The target is a Toprim domain-containing protein from Candidatus Woesearchaeota. Its binding site is formed by several helices and a loop, with hydrophobic side chains bordered by charged ones.

The target's sequence is: MQAQDNKILLANPIERALKLDCAVIVEGIRDKRALKTLGFRHVFTINKPLYALAEEVASCYKQVIILTDLDAEGKRLYRRLKRELQRLGVRIEDGFRLAILRHTKIRQIEGLRSVENV

The starting design is a 72-residue minibinder: QSARELIRAIARGPGVSIVHGFAMEYLGERVLSARSEEERERAKERLLEVMRDYAGQRISEETLREVEAALQ

In silico complex, binder last:
């Protein structure tokens, strides 16, 4: 079951996202390097005001994946970027982001179960 | 299996973003599940490349050597 879970939770989402070949927005340069190592080709960092970043992405791309961290600040960045991009007619693809969230939540649940059983 | 646990611990360590950690775990599983030596070596090189991005700040050279040894 471990190998099958990893295929569903890790490999399949990445492979689907790579096939989209769309823009991907991440918070920082290390995130960008990691995604380019995985084969993502159109990765942007948040290195300017969000409206300007959204305009830059929208000028060349019709679809975007937004991958900010899942803490309060990262969720705020996601909502603001999504709003700006949608106003410019860009589609937000949430499949990969949700896969990362699902992966993270399963690990949190396993950790909580271990603590409760001690 | 100890390789998987080591990679997971690094990927979930302090200062590692969810994007970076997810990439490490994905590449680690690619190494462990590779069906050919060529696939395994390519995945290993990519994994170490991602991990080296944190070398000298969050992940020591000793830790990188431990990962390399665990993936033999």
């Amino acid at each position: 079951m471990q190998a099958q879970d990893n295929k569903i939770l890790l490999a399949n989402p990445i492979e689907r996202a790579l096939k989209l070949d769309c823009a991907v927005i991440v918070e920082g340069i290390r995130d960008k390097r990691a995604l380019k190592t995985l084969g993502f080709r159109h990765v942007f960092t948040i290195n300017k005001p969000l409206y300007a970043l959204a305009e830059e992405v929208a000028s060349c791309y019709k679809q975007v994946i937004i991958l900010t961290d899942l803490d309060a600040e990262g969720k705020r960045l996601y909502r603001r970027l999504k709003r700006e991009l949608q106003r410019l007619g860009v589609r937000i693809e949430d499949g990969f982001r949700l896969a990362i969230l699902r992966h993270t939540k399963i690990r949190q649940i396993e950790g909580l179960r271990s603590v409760e059983n001690v | 299996q100890s390789a998987r646990e080591l990679i997971r611990a690094i990927a979930r360590g302090p200062g590692v973003s969810i994007v970076h950690g997810f990439a490490m775990e994905y590449l680690g599983e690619r190494v462990l599940s590779a069906r050919s030596e060529e696939e395994r070596e390519r995945a290993k090189e990519r994994l170490l490349e991602v991990m080296r991005d944190y070398a000298g700040q969050r992940i020591s050279e000793e830790t990188l050597r431990e990962v390399e040894a665990a993936l033999q």

Every structure and effect on binding here is a computed estimate, not a measurement. Each candidate is made from, and compared with, the incumbent, the best design so far. Residues belong to the binder unless marked as the target's.

Phe22, in helix 2, rests against target Leu10, Ile14, Phe96 and Ile100, while loop residue Ala55 has no steady contact. What does Phe22Ile/Ala55Pro do to affinity?

It raises predicted affinity, and this candidate becomes the incumbent. Ile22 trades target Ile14 for target His103, and Pro55 meets target Arg30. Better fit or a stiffer loop could be responsible, but neither substitution is isolated.

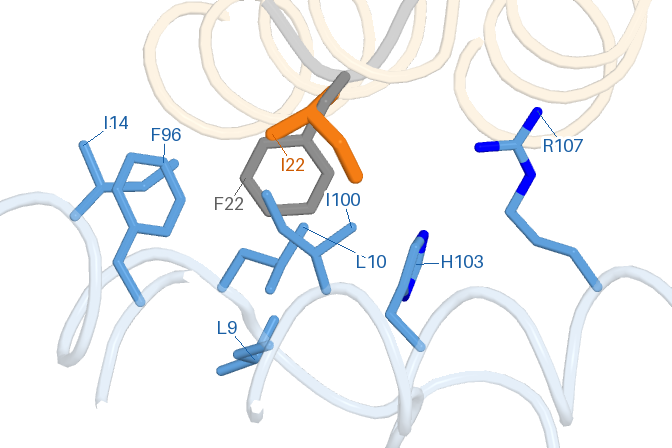
Phe22Ile is shown near target Leu10, Ile14, Phe96, Ile100 and His103, with the old side chain gray, the new one orange and the target's residues blue. Here and below, any dashes link polar atoms that lie close in one sampled model; only those that persist from model to model count as bonds in the text.

Asp53, in helix 3, forms a salt bridge with target Arg33. Can you tell whether Asp53Glu helps or damages the interface?

Predicted binding suffers greatly. Glu53 keeps the bridge and has a backbone hydrogen bond with target Arg30, but binder Arg58 now approaches that like charge. Negative charge alone seems insufficient, and the extra length may disturb the geometry.

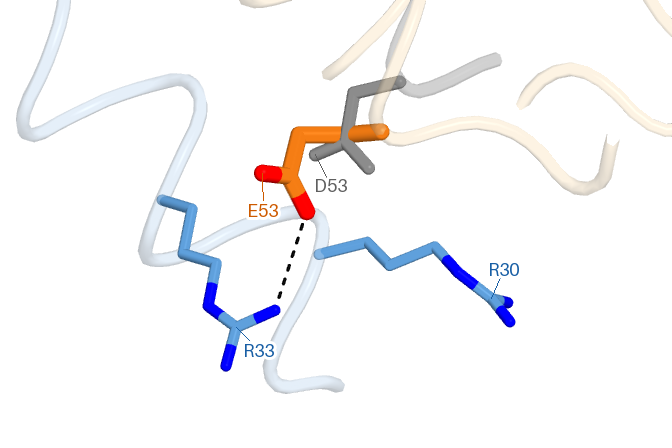
Asp53Glu is shown with target Arg30 and Arg33.

Arg4 in helix 1 and Glu29 in helix 2 touch target Lys7, and Ala11 has a backbone hydrogen bond with target Arg107. Does Arg4Phe/Ala11Ile/Glu29Met make a better or a worse binder?

A worse one, by prediction. Phe4 finds no steady partner, Met29 touches target Ala11, and Ile11 leans on target Arg107 without the hydrogen bond. Losing polar interactions may outweigh the new packing.

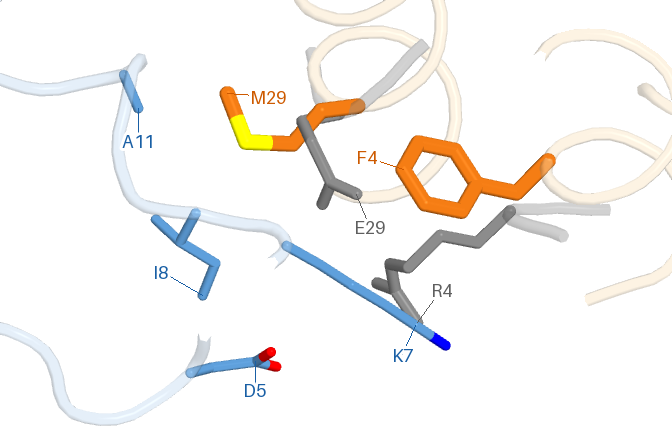
Glu29Met and Arg4Phe are shown near target Lys7 and Ala11.

Ile10, in helix 1, has no lasting contact with the target. How does Ile10Phe look for binding?

Promising: predicted binding improves, and Phe10 is carried forward. It has no steady target contact either, although Val19 gains one with target Leu67 and Arg12 loses its salt bridge to target Glu110. The benefit may be indirect, through the binder's own packing.

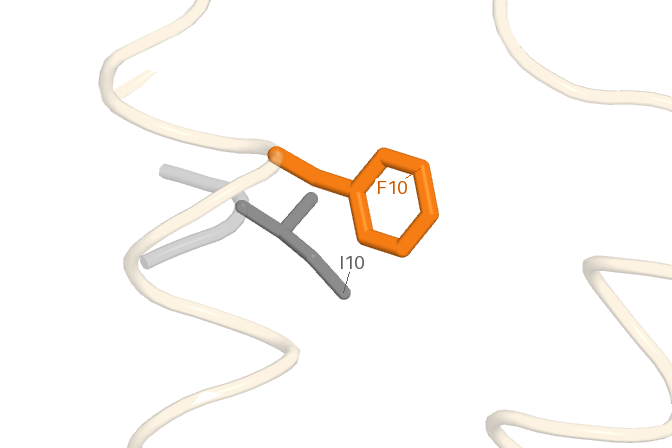
Ile10Phe is shown with no target residue near enough to draw.

Loop residue Tyr54 only grazes target Arg30. Would Tyr54Ala bind any differently from the incumbent?

Yes, more weakly in the prediction. Ala54 grazes the same residue, and His20 gains contact with target Ala34. These contacts do not explain the loss; perhaps the ring supports the loop.

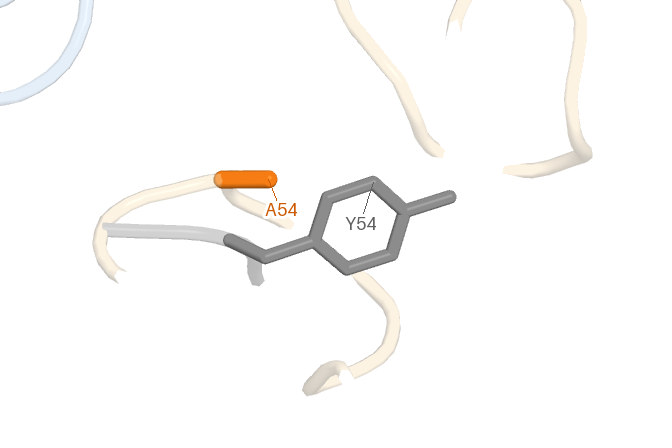
Tyr54Ala is shown with no target residue within drawing range.

Asp53 lies against target Arg30, shares a backbone hydrogen bond with it, and pairs with target Arg33. What verdict would you give Asp53Leu?

Very unfavourable: predicted binding drops sharply, and the binder cannot be placed reliably. An uncharged, greasy side chain probably suits these two arginines poorly.

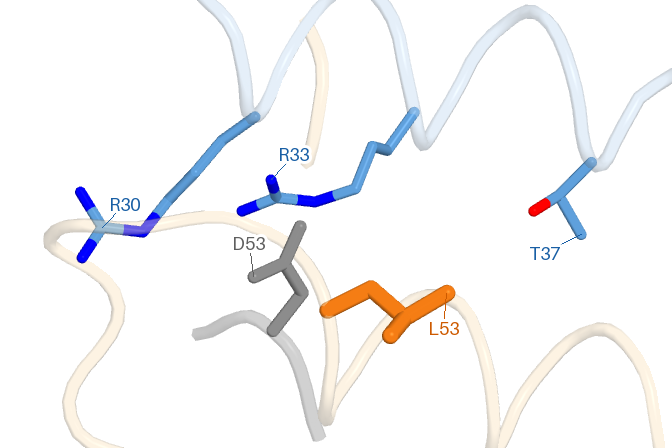
Asp53Leu is laid onto the incumbent's pose beside target Arg30, Arg33 and Thr37.

Arg46, in helix 3, rests on target Thr37. What does Arg46Leu do to affinity?

Nothing meaningful; predicted affinity holds steady, and Arg46 stays. Leu46 makes the same contact, suggesting that it needs no charge.

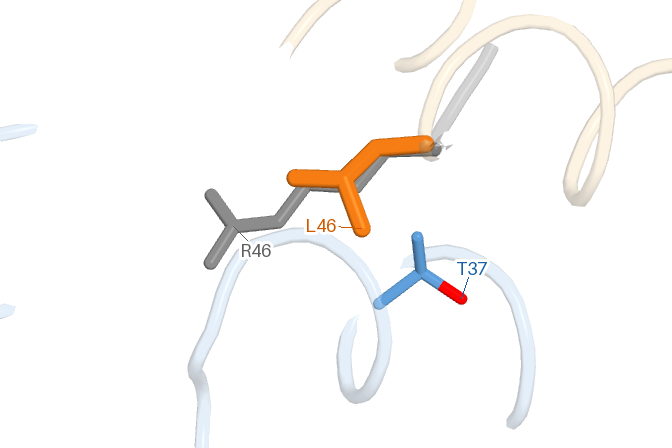
Arg46Leu is shown with target Thr37.

Loop residue Pro14 has no steady contact. Ile18, in helix 2, touches target Asp69, Leu70 and Ile100, with a backbone hydrogen bond to the aspartate. Can you tell whether Pro14Arg/Ile18Ala helps or damages the interface?

Predicted binding suffers badly, and no dependable pose emerges. Lost loop rigidity or lost hydrophobic contact could be responsible, and this candidate cannot separate them.

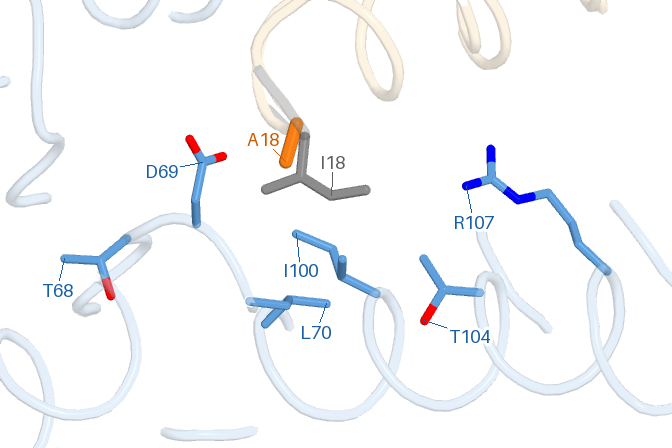
Ile18Ala is laid onto the incumbent's pose near target Asp69, Leu70 and Ile100.

Ile18 has those same contacts, while Gly28 in helix 2 and loop residue Arg58 have no steady ones. Does Ile18Ala/Gly28Ala/Arg58Pro make a better or a worse binder?

A better one, by prediction, and all three substitutions enter the incumbent. Ala18 keeps the backbone bond and its contact with target Leu70, while Ile22 gains packing against target Phe96 and Glu25 against target His103. Ala28 may steady the helix and Pro58 the loop, though credit cannot be assigned. Since Ala18 is tolerated here, Pro14Arg becomes the likelier cause of the previous loss.

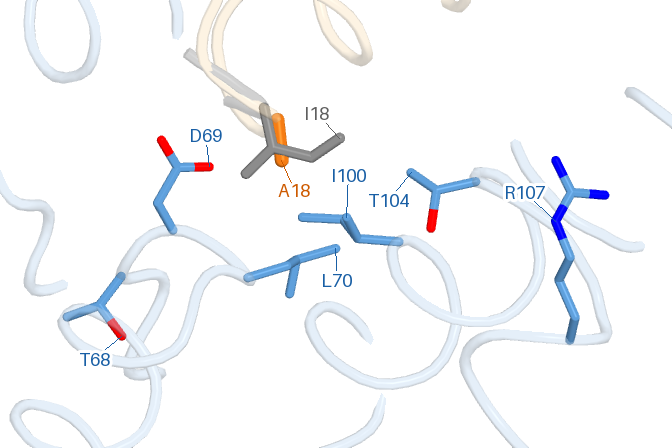
Ile18Ala is shown near target Asp69, Leu70 and Ile100.

Glu49, in helix 3, hydrogen-bonds to target Thr37, and Asp53 now forms salt bridges with both target Arg30 and Arg33. How does Glu49Leu/Asp53Trp look for binding?

Poor; predicted binding deteriorates steeply. Leu49 hardly reaches the threonine, and Trp53 lies against target Arg33 with both bridges gone. Their loss is a likely cause, though both substitutions may contribute.

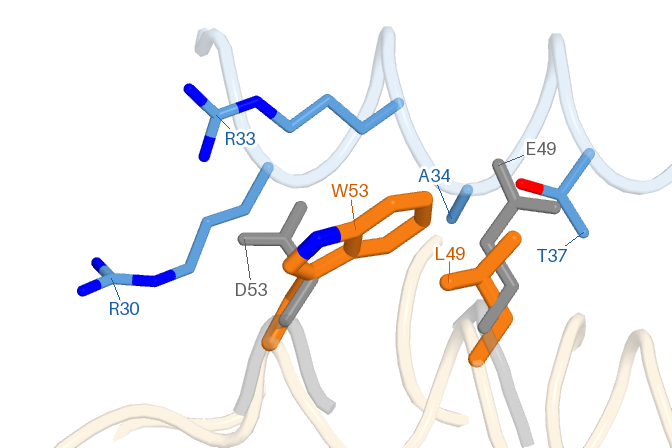
Asp53Trp and Glu49Leu are shown with target Arg30, Arg33, Ala34 and Thr37.

Leu27, in helix 2, touches target Leu38, Pro55 rests on target Arg30, and Asp53 holds both arginines. Would Leu27Ile/Asp53Ala/Pro55Asn bind any differently from the incumbent?

Yes, far more weakly in the prediction. Ile27 preserves its contact, but Ala53 and Asn55 only brush the target, and Ala18 loses its backbone bond. Releasing the arginines probably explains much of this.

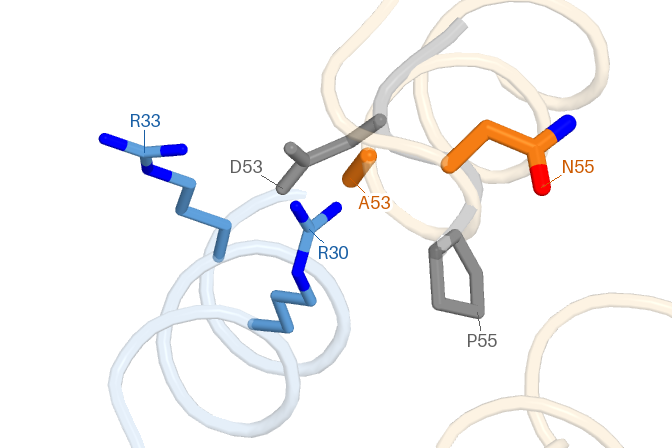
Asp53Ala and Pro55Asn are shown with target Arg30 and Arg33.

Arg46 still sits against target Thr37. What verdict would you give Arg46Asn?

Neutral; predicted binding is flat, and the incumbent stands. Asn46 keeps the contact, although Ile22 loses target Phe96. With arginine, leucine and asparagine comparable, position 46 appears permissive.

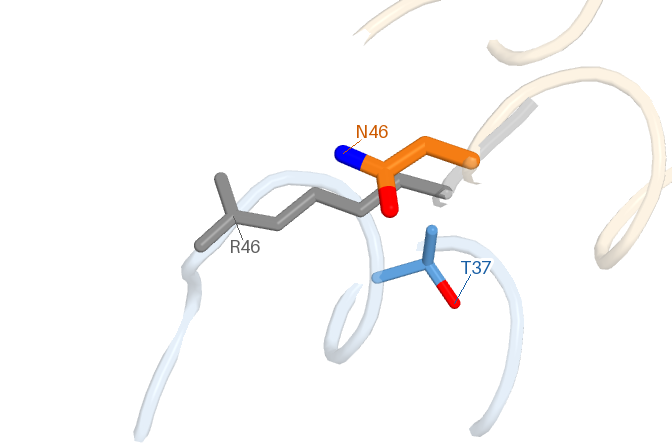
Arg46Asn is shown with target Thr37.

Ala18 touches target Leu70 and has its backbone bond with target Asp69. What does Ala18Ser do to affinity?

Predicted affinity holds steady, so alanine remains. Ser18 keeps both interactions and adds a hydrogen bond to the aspartate, which may merely repay the cost of taking its hydroxyl out of water.

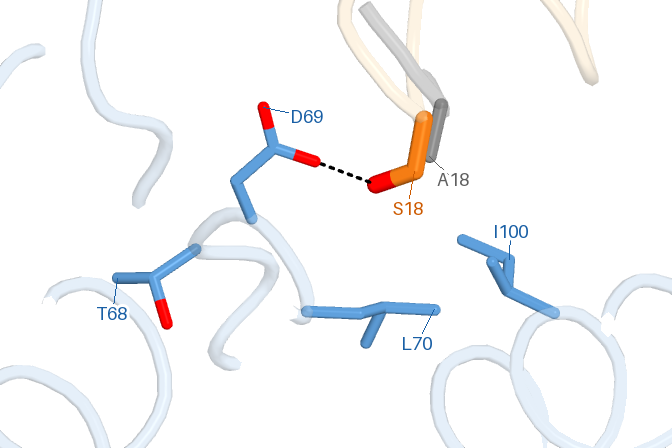
Ala18Ser is shown near target Asp69 and Leu70.

Ile22 nestles among target Leu10, Phe96, Ile100 and His103, and Pro55 touches target Arg30. Can you tell whether Ile22Leu/Pro55Leu helps or damages the interface?

Predicted binding suffers severely. Leu22 exchanges target His103 for target Ile14, Leu55 has no steady contact, and Asp53 loses its packing and salt bridge with target Arg30. Ala18's backbone bond also goes. Proline may help position Asp53, but a cost from Leu22 cannot be excluded.

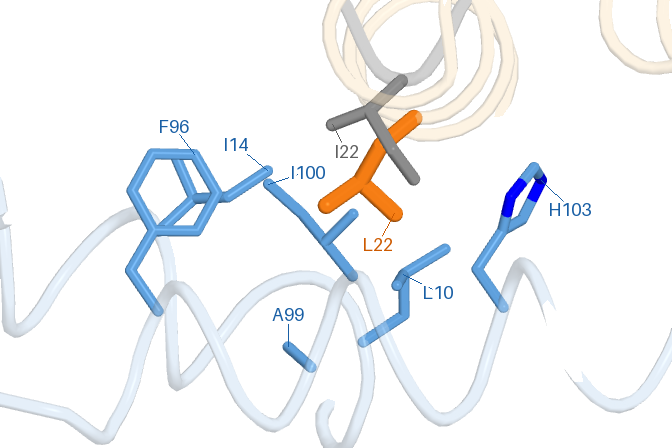
Ile22Leu is shown among target Leu10, Ile14, Phe96, Ile100 and His103.

Arg4 skims target Ala3 and Asn6, binder Arg12 skims target His103, and the binder's own Arg30 just reaches target Glu15. Does Arg4Lys/Arg12Phe/Arg30Lys make a better or a worse binder?

A worse one, by prediction. Phe12 meets target Arg107 and Gln108, and Lys30 forms a salt bridge with target Glu15, while Lys4 has no steady partner. Glu25 trades packing on target His103 for a bridge to target Arg107. The contacts offer no clear explanation for the decline.

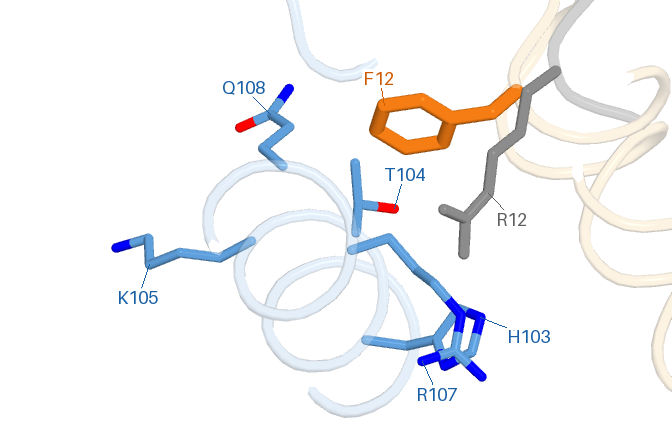
Arg12Phe is shown near target His103, Arg107 and Gln108.

In helix 2, Glu25 hydrogen-bonds to target His103, and Tyr26 lies against target Ala11, Ile14, Glu15 and Leu38, hydrogen-bonding to the glutamate. Asp53 holds the target's arginine pair. How does Glu25Asp/Tyr26His/Asp53Gly look for binding?

Poor; predicted binding falls a long way, leaving no trustworthy pose. Losing Asp53 could suffice, so the cost of the two shorter helix 2 side chains is unknown.

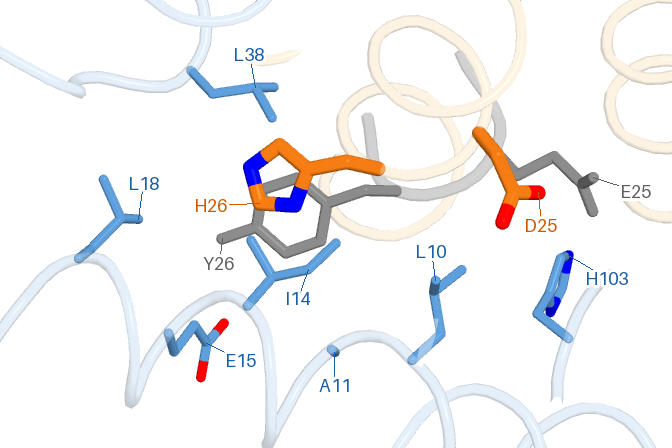
Tyr26His and Glu25Asp are laid onto the incumbent's pose near target Ala11, Ile14, Glu15, Leu38 and His103.

Glu29 hydrogen-bonds to target Asn6, and Glu49 to target Thr37. Would Glu29Ser/Glu49His bind any differently from the incumbent?

Yes, it is expected to bind more weakly. Ser29 loses steady contact, and His49 touches the threonine without bonding. Ala18's backbone bond and Ile22's contact with target Phe96 also disappear. One or both glutamates may help seat the binder.

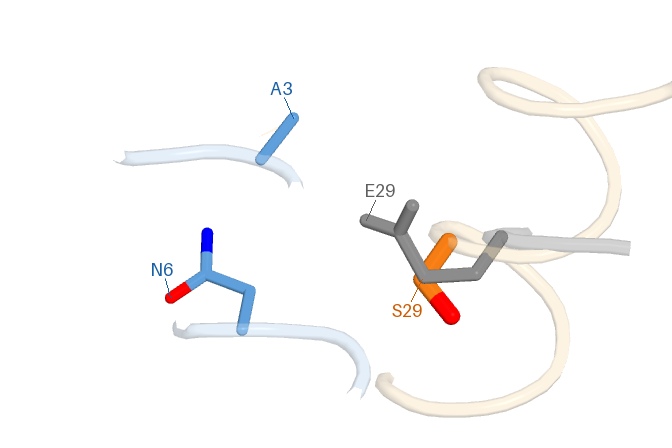
Glu29Ser is shown with target Ala3 and Asn6.

The best design overall carries Ile10Phe/Ile18Ala/Phe22Ile/Gly28Ala/Ala55Pro/Arg58Pro. It is predicted to bind far better than the start, with a confidently modelled interface.

Its sequence is: QSARELIRAFARGPGVSAVHGIAMEYLAERVLSARSEEERERAKERLLEVMRDYPGQPISEETLREVEAALQ

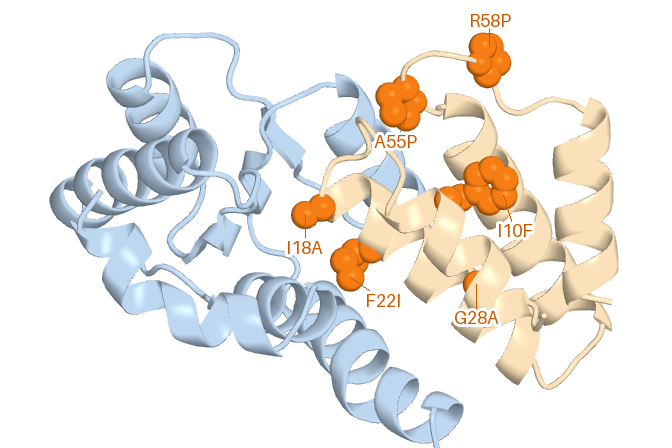
The whole final complex is shown with the target pale blue, the binder pale orange and the side chains that differ from the start as orange spheres.

For this target, the predictions favor a hydrophobic face on helix 2. Val19 meets target Leu35 and Leu67; Ile22 sits among target Leu10, Phe96, Ile100 and His103; and Ala23, Tyr26 and Leu27 cover target Leu38. Position 18 can be as small as alanine or serine, both of which keep the backbone bond with target Asp69. Around this face, Ser17, Glu25, Tyr26, Glu29 and Glu49 supply hydrogen bonds, though their individual worth is untested.

The clearest predicted preference is for aspartate at position 53, facing target Arg30 and Arg33 with Pro55 nearby. Every candidate that replaces it fares far worse, even with glutamate. The predictions also favor Phe10 and Tyr54 despite their scant target contact, and leave position 46 flexible. Less certainly, since these substitutions come in groups, they argue against replacing Pro14 or Pro55, or trading the glutamates at the rim for greasy or shorter side chains.